# Minibinder design against a Pontibacter DUF4367 domain-containing protein

The target was a DUF4367 domain-containing protein from unclassified Pontibacter.

Target sequence: MEGIEAVELPCFAVKDTIDFHLPKSFNNGKTTWYREGFTQAYTSESGSQLVIICDFKHDVPALSGKQYIVTSQSDRRREGKMNKTDFLWREEDAFGFIVYYSNVTENEKELFDSIIDEIIVQVKKE

Starting minibinder: MSEKEYMLLWRSMIRLIRLSKKKGQPVIFFDIDTKTPAARSGLDKVLKEFGLTFEEFLQMMKN

Modelled complex:
């Protein structure tokens, strides 16, 4: 039976480890390390993505440009629709940390919002 | 980046490599800097914390 998997992700930029939960239908994740941090990408069977960027010097939006229509924005949260589609995206930006989803359907939105919310409470600013 | 910031990065990298090998998860490395003085000094200190040599660390980065 398909279920939920607990994920432990070391992230130096905010705290020692981020703990969250993903459906088992996501791949095991892909880590790309570069000079000042890493990107962790998870892709579901439907093609939706959850991506975490853990980087001391990251200060620009990960999702930008004309394909990402902004429908709601606060100081560190941006979300909306992907241009010419019904797919959704949301990006949360904290000092040294970004998490976003993209290619998410309306039916999947509640799940992906809950995942990002679980992650973000661990990354609280002081 | 300071030596302390590099130490945080190196601790996370080593832990993530170990977790990824356990899960069979791919890890790709680009432009890892072990030559800048603060980066190398931080690495040496973290390697001591983990009981690893520099050569063992390089082996960990291999798949």
């Amino acid at each position: 039976m398909e279920g939920i998997e607990a994920v432990e992700l070391p992230c130096f930029a905010v705290k020692d480890t981020i703990d969250f939960h993903l459906p088992k239908s996501f791949n095991n994740g892909k880590t790309t390390w570069y000079r000042e941090g890493f990107t962790q990408a998870y892709t579901s069977e439907s093609g939706s993505q959850l991506v975490i960027i853990c980087d001391f010097k990251h200060d620009v939006p990960a999702l930008s440009g004309k394909q990402y229509i902004v429908t709601s924005q606060s100081d560190r949260r941006r979300e909306g629709k992907m241009n010419k589609t019904d797919f959704l995206w949301r990006e949360e930006d904290a000092f040294g940390f970004i998490v976003y989803y993209s290619n998410v359907t309306e039916n999947e939105k509640e799940l992906f919002d809950s995942i990002i919310d679980e992650i973000i409470v661990q990354v609280k600013k002081e | 980046m300071s030596e302390k910031e590099y130490m945080l990065l190196w601790r996370s990298m080593i832990r993530l490599i170990r977790l990824s090998k356990k899960k069979g998860q791919p890890v790709i490395f680009f432009d890892i800097d072990t030559k800048t003085p603060a980066a190398r000094s931080g690495l040496d200190k973290v390697l001591k914390e983990f009981g690893l040599t520099f050569e063992e660390f390089l082996q960990m980065m291999k798949n």

All structures and binding outcomes here were computed, and none was measured.

## L16F/P26V/F29Y

Binder L16 lay against target L9, P10, T31, W33 and F38, while binder P26 paired with target T31 and binder F29 touched target W33. Predicted binding worsened greatly relative to the start. The candidate could not be placed reliably, leaving no contacts to explain why.

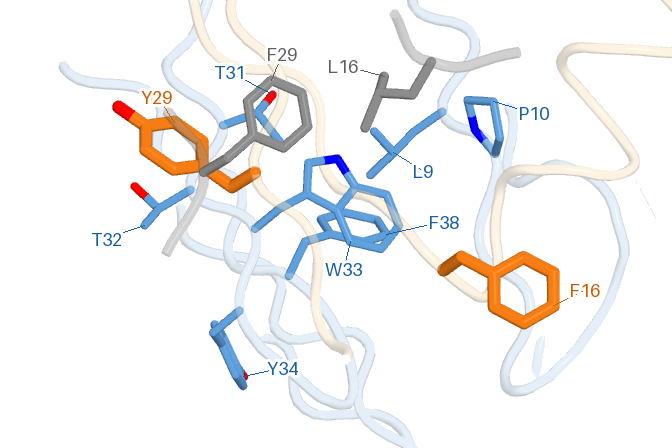
L16F/F29Y overlaid on the earlier pose near target P10, W33 and F38, with old side chains gray, new ones orange and target residues blue. Only one of the repeated predictions is pictured each time, with dashes for its possible hydrogen bonds; a bond that most other predictions lack is treated as absent in the text.

## E5M/F30M

Binder E5 touched target F56, and binder F30 lay against target T32 and Y34. The mutations made little difference to computed binding and were dropped. Both methionines reproduced the old contacts, suggesting some tolerance at these positions.

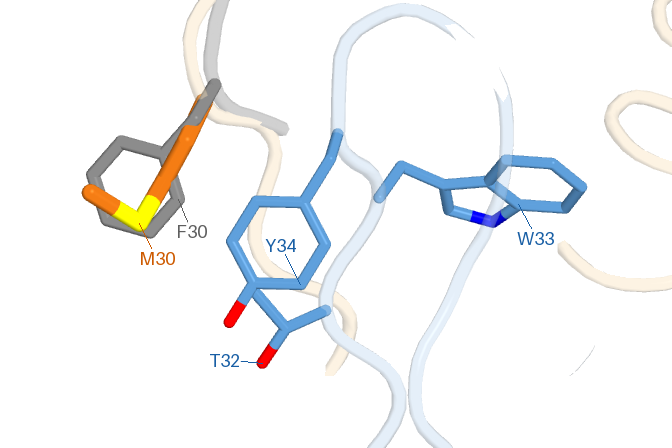
F30M beside target T32, W33 and Y34.

## P26T/I28Q

Binder strand residues P26 and I28 made backbone hydrogen bonds to the target's T31–W33 strand, with I28 also touching target K30. This candidate was expected to bind more strongly and became the running best. The pairing persisted, and binder T26 took over the K30 contact. Threonine may suit a strand better than proline, though neither mutation was tested alone.

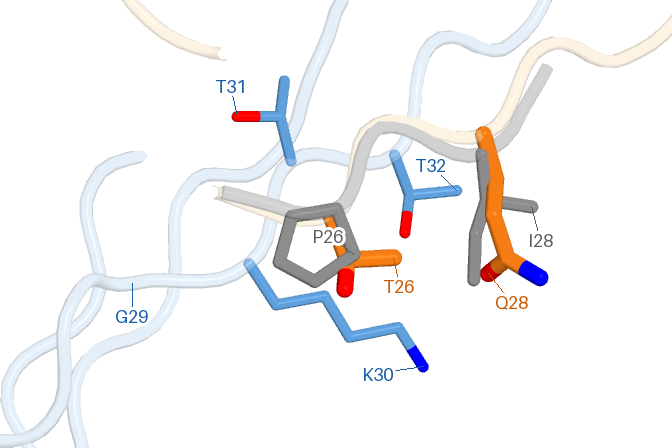
P26T/I28Q beside target G29, K30, T31 and T32.

## R15K/L16V/L19M/Q25E

Binder R15 formed salt bridges with target E8 and D16, binder L16 and L19 touched target P10, and binder Q25 bonded to target N28. The candidate was modelled as a much weaker binder. Binder E25 bonded to target Q40, but K15 lost both salt bridges and V16 no longer reached target F38. Losing the bridges plausibly contributed.

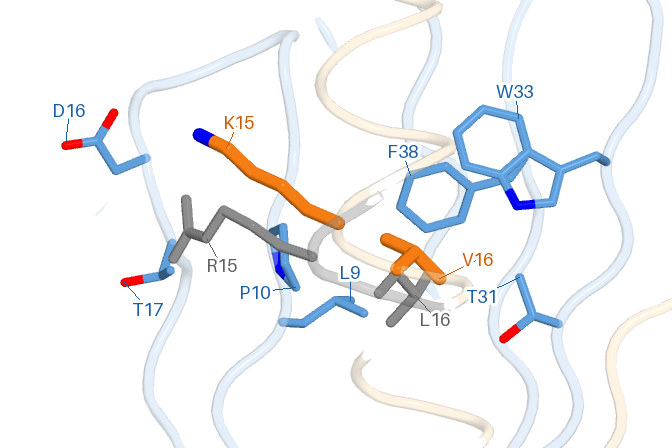
R15K/L16V near target P10, D16, W33 and F38.

## R15K/L16Q/K23H/V27Q

Binder R15 and L16 met target P10, binder K23 grazed target E5–V7 and N28, and binder V27 touched target T31. Predicted binding worsened. Binder Q27 added hydrogen bonds to target T31 and W33, but K15 again lacked arginine's salt bridges and contacts with target R35 thinned, perhaps outweighing the gains.

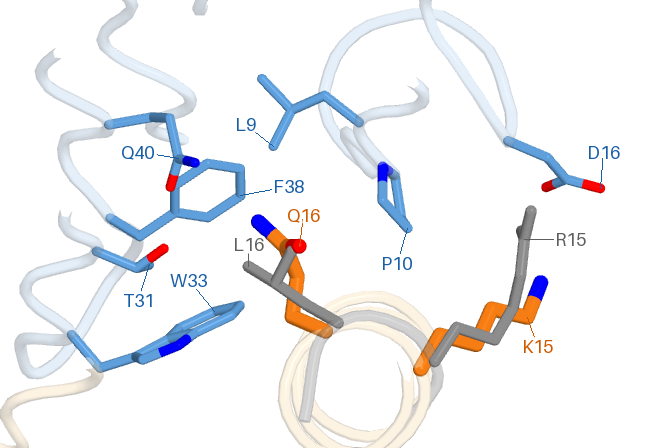
R15K/L16Q near target P10, D16 and W33.

## L19T/S20G/K23R/Q28A

Binder L19 rested on target E8 and P10, while binder S20 and K23 made glancing contacts and Q28 paired through its backbone. These mutations were predicted to impair binding. Binder A28 kept the pairing, but T19 and G20 had no lasting target contact. Lost packing and glycine's tendency to loosen helices were plausible causes.

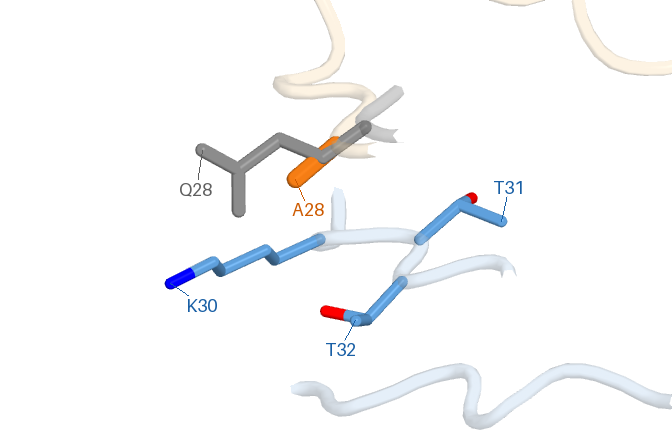
Q28A beside target K30, T31 and T32.

## R15D/V27G/D31N

Binder R15 formed salt bridges with target E8 and D16, as binder D31 did with target R35; binder V27 touched target T31. Binding was expected to be far weaker than the running best's. No reliable complex emerged, although aspartate at binder position 15 might repel its acidic neighbors on the target.

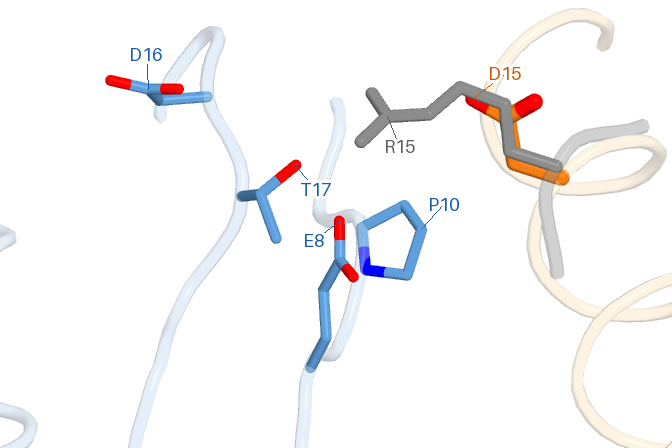
R15D near target E8, P10, D16 and T17.

## L9Q/M13R/F29I

Binder L9, M13 and F29 all touched target W33. The candidate behaved in prediction as a weaker binder. Binder Q9 and R13 gained hydrogen bonds to the target's Y34–G37 backbone, but binder L16 lost contact with W33. The new bonds may not have repaid the cost of burying those polar groups.

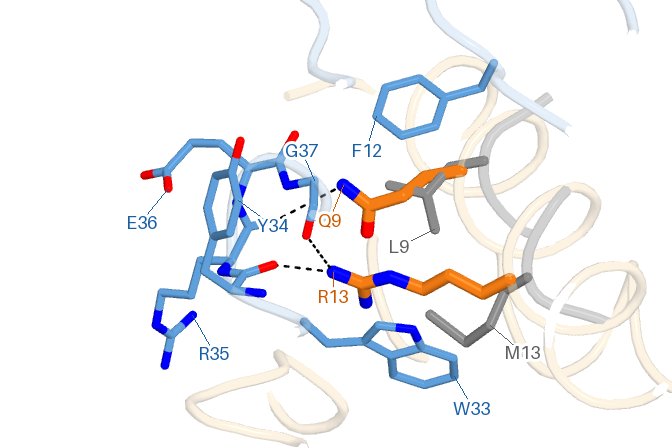
L9Q/M13R near target F12, W33 and Y34–G37.

## E5K/L19Y/V27W

Binder E5 touched target F56, L19 met target E8 and P10, and V27 met target T31. Predicted binding declined. Binder K5 and W27 kept those partners, whereas Y19 bonded to target E8's backbone and left P10. That lost nonpolar contact may have mattered.

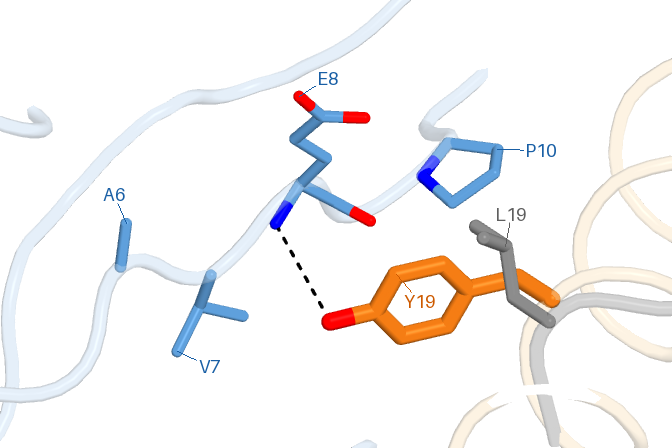
L19Y near target A6, V7, E8 and P10.

## E5M/S12T/Q25T

Binder E5, S12 and Q25 contacted target F56, F12 and N28, respectively. The mutations were predicted to improve binding greatly, and all were carried forward. Binder T12 reached target P10, C11, F12, W33 and F38, while M5 and T25 kept their partners. Threonine's extra methyl group plausibly filled a hydrophobic hollow, although no candidate isolated S12T.

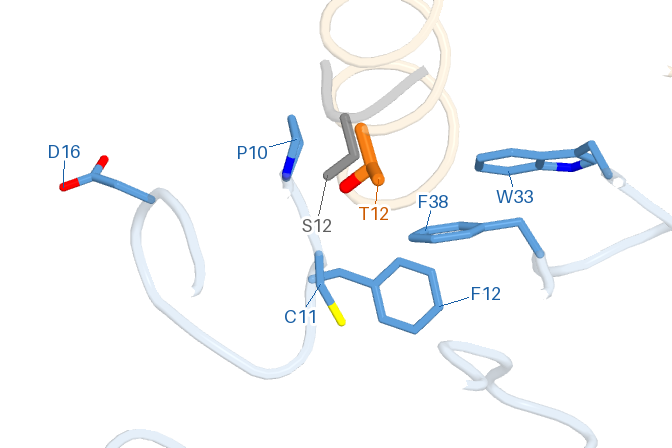
S12T among target P10, C11, F12, W33 and F38.

## L9Y/Q28I

Binder L9 touched target W33, E36 and F56, and binder Q28 paired with the target strand. Expected binding was far weaker than the running best's. Binder Y9 spread onto target F12, R35 and G37 and bonded to target Y34's backbone, while I28 regained target K30. Binder M1 and L8 lost contacts, but these changes did not readily explain so large a drop.

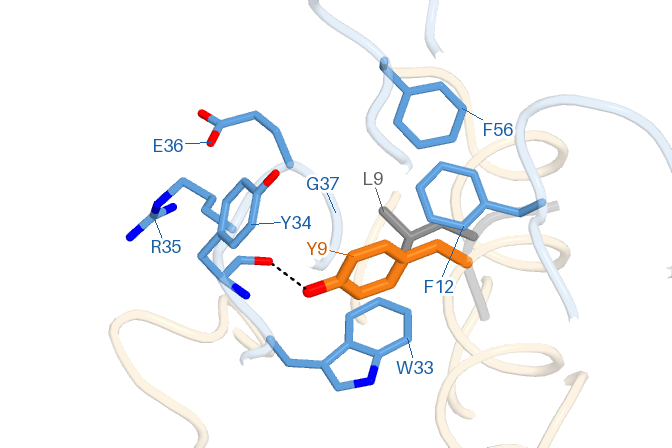
L9Y among target F12, W33, Y34 and F56.

## L9Y/L16N/Q28I/T36S

Binder L9 and Q28 began with the same contacts as before. Binder L16 lay against target P10, W33 and F38, and binder T36 had no stable partner. The candidate was modelled as an improved binder and became the running best.

Binder Y9 and I28 repeated their contacts from the preceding candidate, N16 hydrogen-bonded to target W33, and K23 gained a salt bridge with target E5. Only L16N/T36S separated these two candidates, so that pair accounted for the reversal. L16N seemed the likelier contributor, since binder S36 still had no lasting target contact.

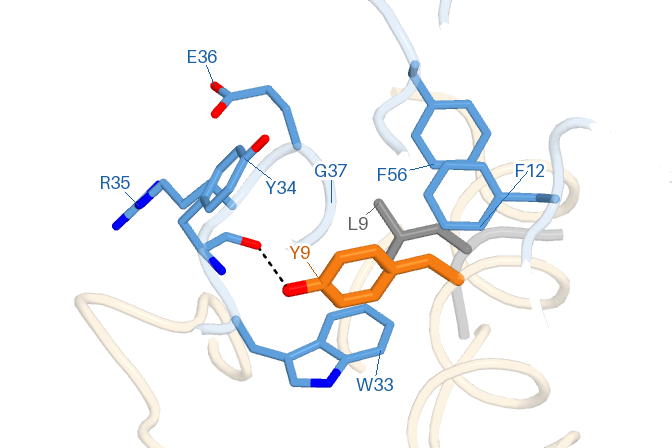
L9Y near target W33, Y34, R35 and G37.

## L8E/R15K/D31E/D33E

Binder L8 grazed target F12 and F56. Salt bridges joined binder R15 to target D16, and binder D31 and D33 to target R35. Predicted binding worsened sharply. The pose changed, with binder E31 meeting target T32, E33 meeting target N28, and binder E8 and K15 disengaged. The original salt bridges may have helped hold the binder in place.

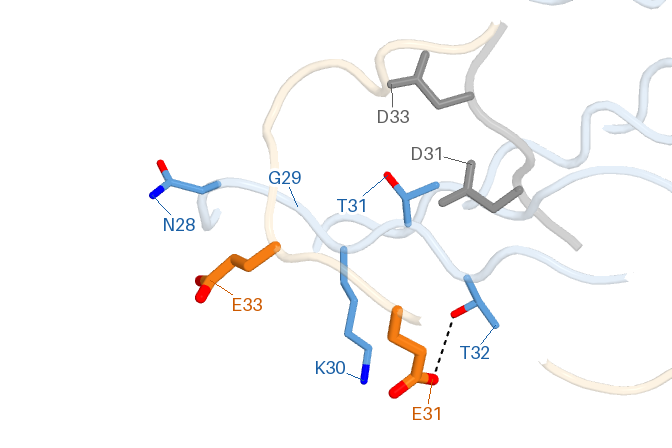
D31E/D33E near target N28–T32, with the old binder overlaid on the new pose.

## V27Y/D31N

Binder V27 touched target T31, and binder D31 formed a salt bridge with target R35. The mutations severely impaired computed binding. Binder Y27 kept its partner, but neutral N31 only brushed target R35, and binder K23 lost its salt bridge. Weaker charge pairing was a likely contributor.

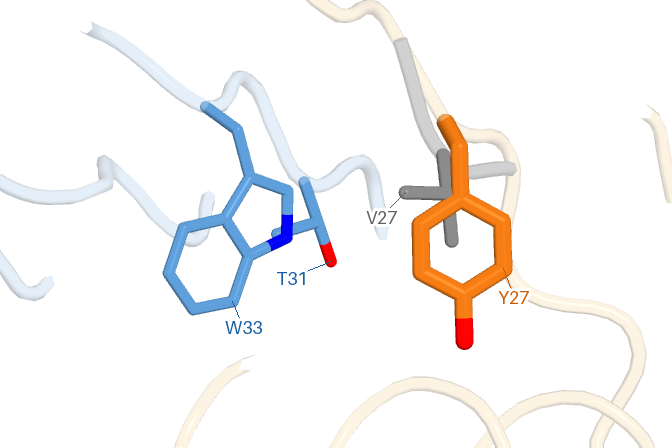
V27Y beside target T31 and W33.

## M13E/G24V/T26Q/F30V

Binder M13 touched target W33, G24 skimmed target N28, and binder T26 and F30 paired with the target backbone. Binding was expected to fall far below the running best's. Without a dependable structure the cause stayed uncertain; burying a charge and straining a glycine-containing loop were possibilities.

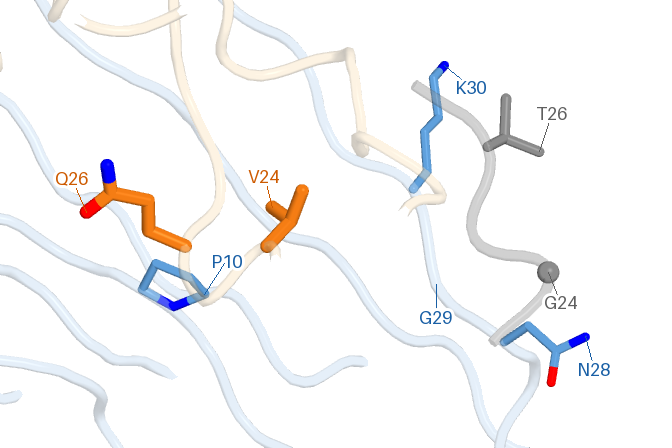
G24V/T26Q overlaid on the earlier pose near target N28, G29 and K30.

## R15H/I32Y

Binder R15 engaged target P10 and D16, while binder I32 touched target W33 and Y34. The candidate was predicted to be a much poorer binder. Binder H15 retained P10 without the salt bridge, and Y32 merely grazed target R35. Either loss could have contributed.

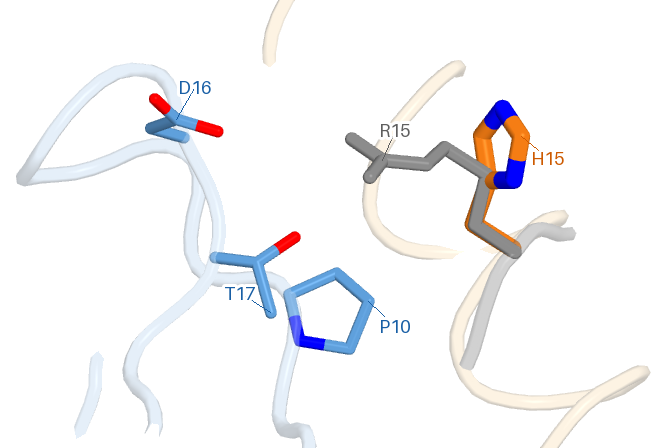
R15H near target P10, D16 and T17.

## E5M/L9Y/S12T/L16N/Q25T/P26T/T36S

The overall best came from the L9Y/L16N/Q28I/T36S candidate, which restored the binder's original I28. It had a confidently modelled interface and was predicted to bind far better than the start.

Final sequence: MSEKMYMLYWRTMIRNIRLSKKKGTTVIFFDIDTKSPAARSGLDKVLKEFGLTFEEFLQMMKN

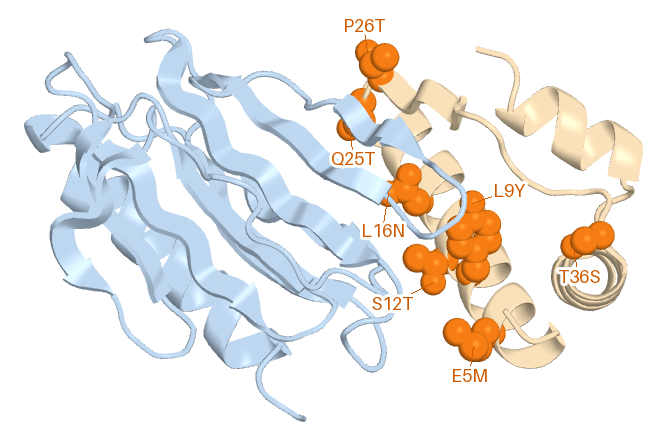
The final complex, with the target pale blue, the binder pale orange and side chains differing from the start as orange spheres.

## What the predictions favored

The predictions favored a binder strand, residues 26–30, paired by backbone hydrogen bonds with target G29, T31 and W33, alongside a helix covering target P10, F12, W33 and F56. On the binder, the preferred combination had threonine at 12, 25 and 26, and hydrophobic side chains at 5, 13, 19, 27–30 and 32. Binder Y9 and I28 were favored together only in the company of S36 and N16, a small polar partner for target W33.

Salt bridges completed the preferred interface: binder R15 with target D16, binder K23 with target E5, and binder D31 and D33 with target R35. The predictions argued against replacing binder R15 or D31, even with the same charge, and against replacing M13, L19 or V27. Every such candidate fared worse, although each also carried other mutations.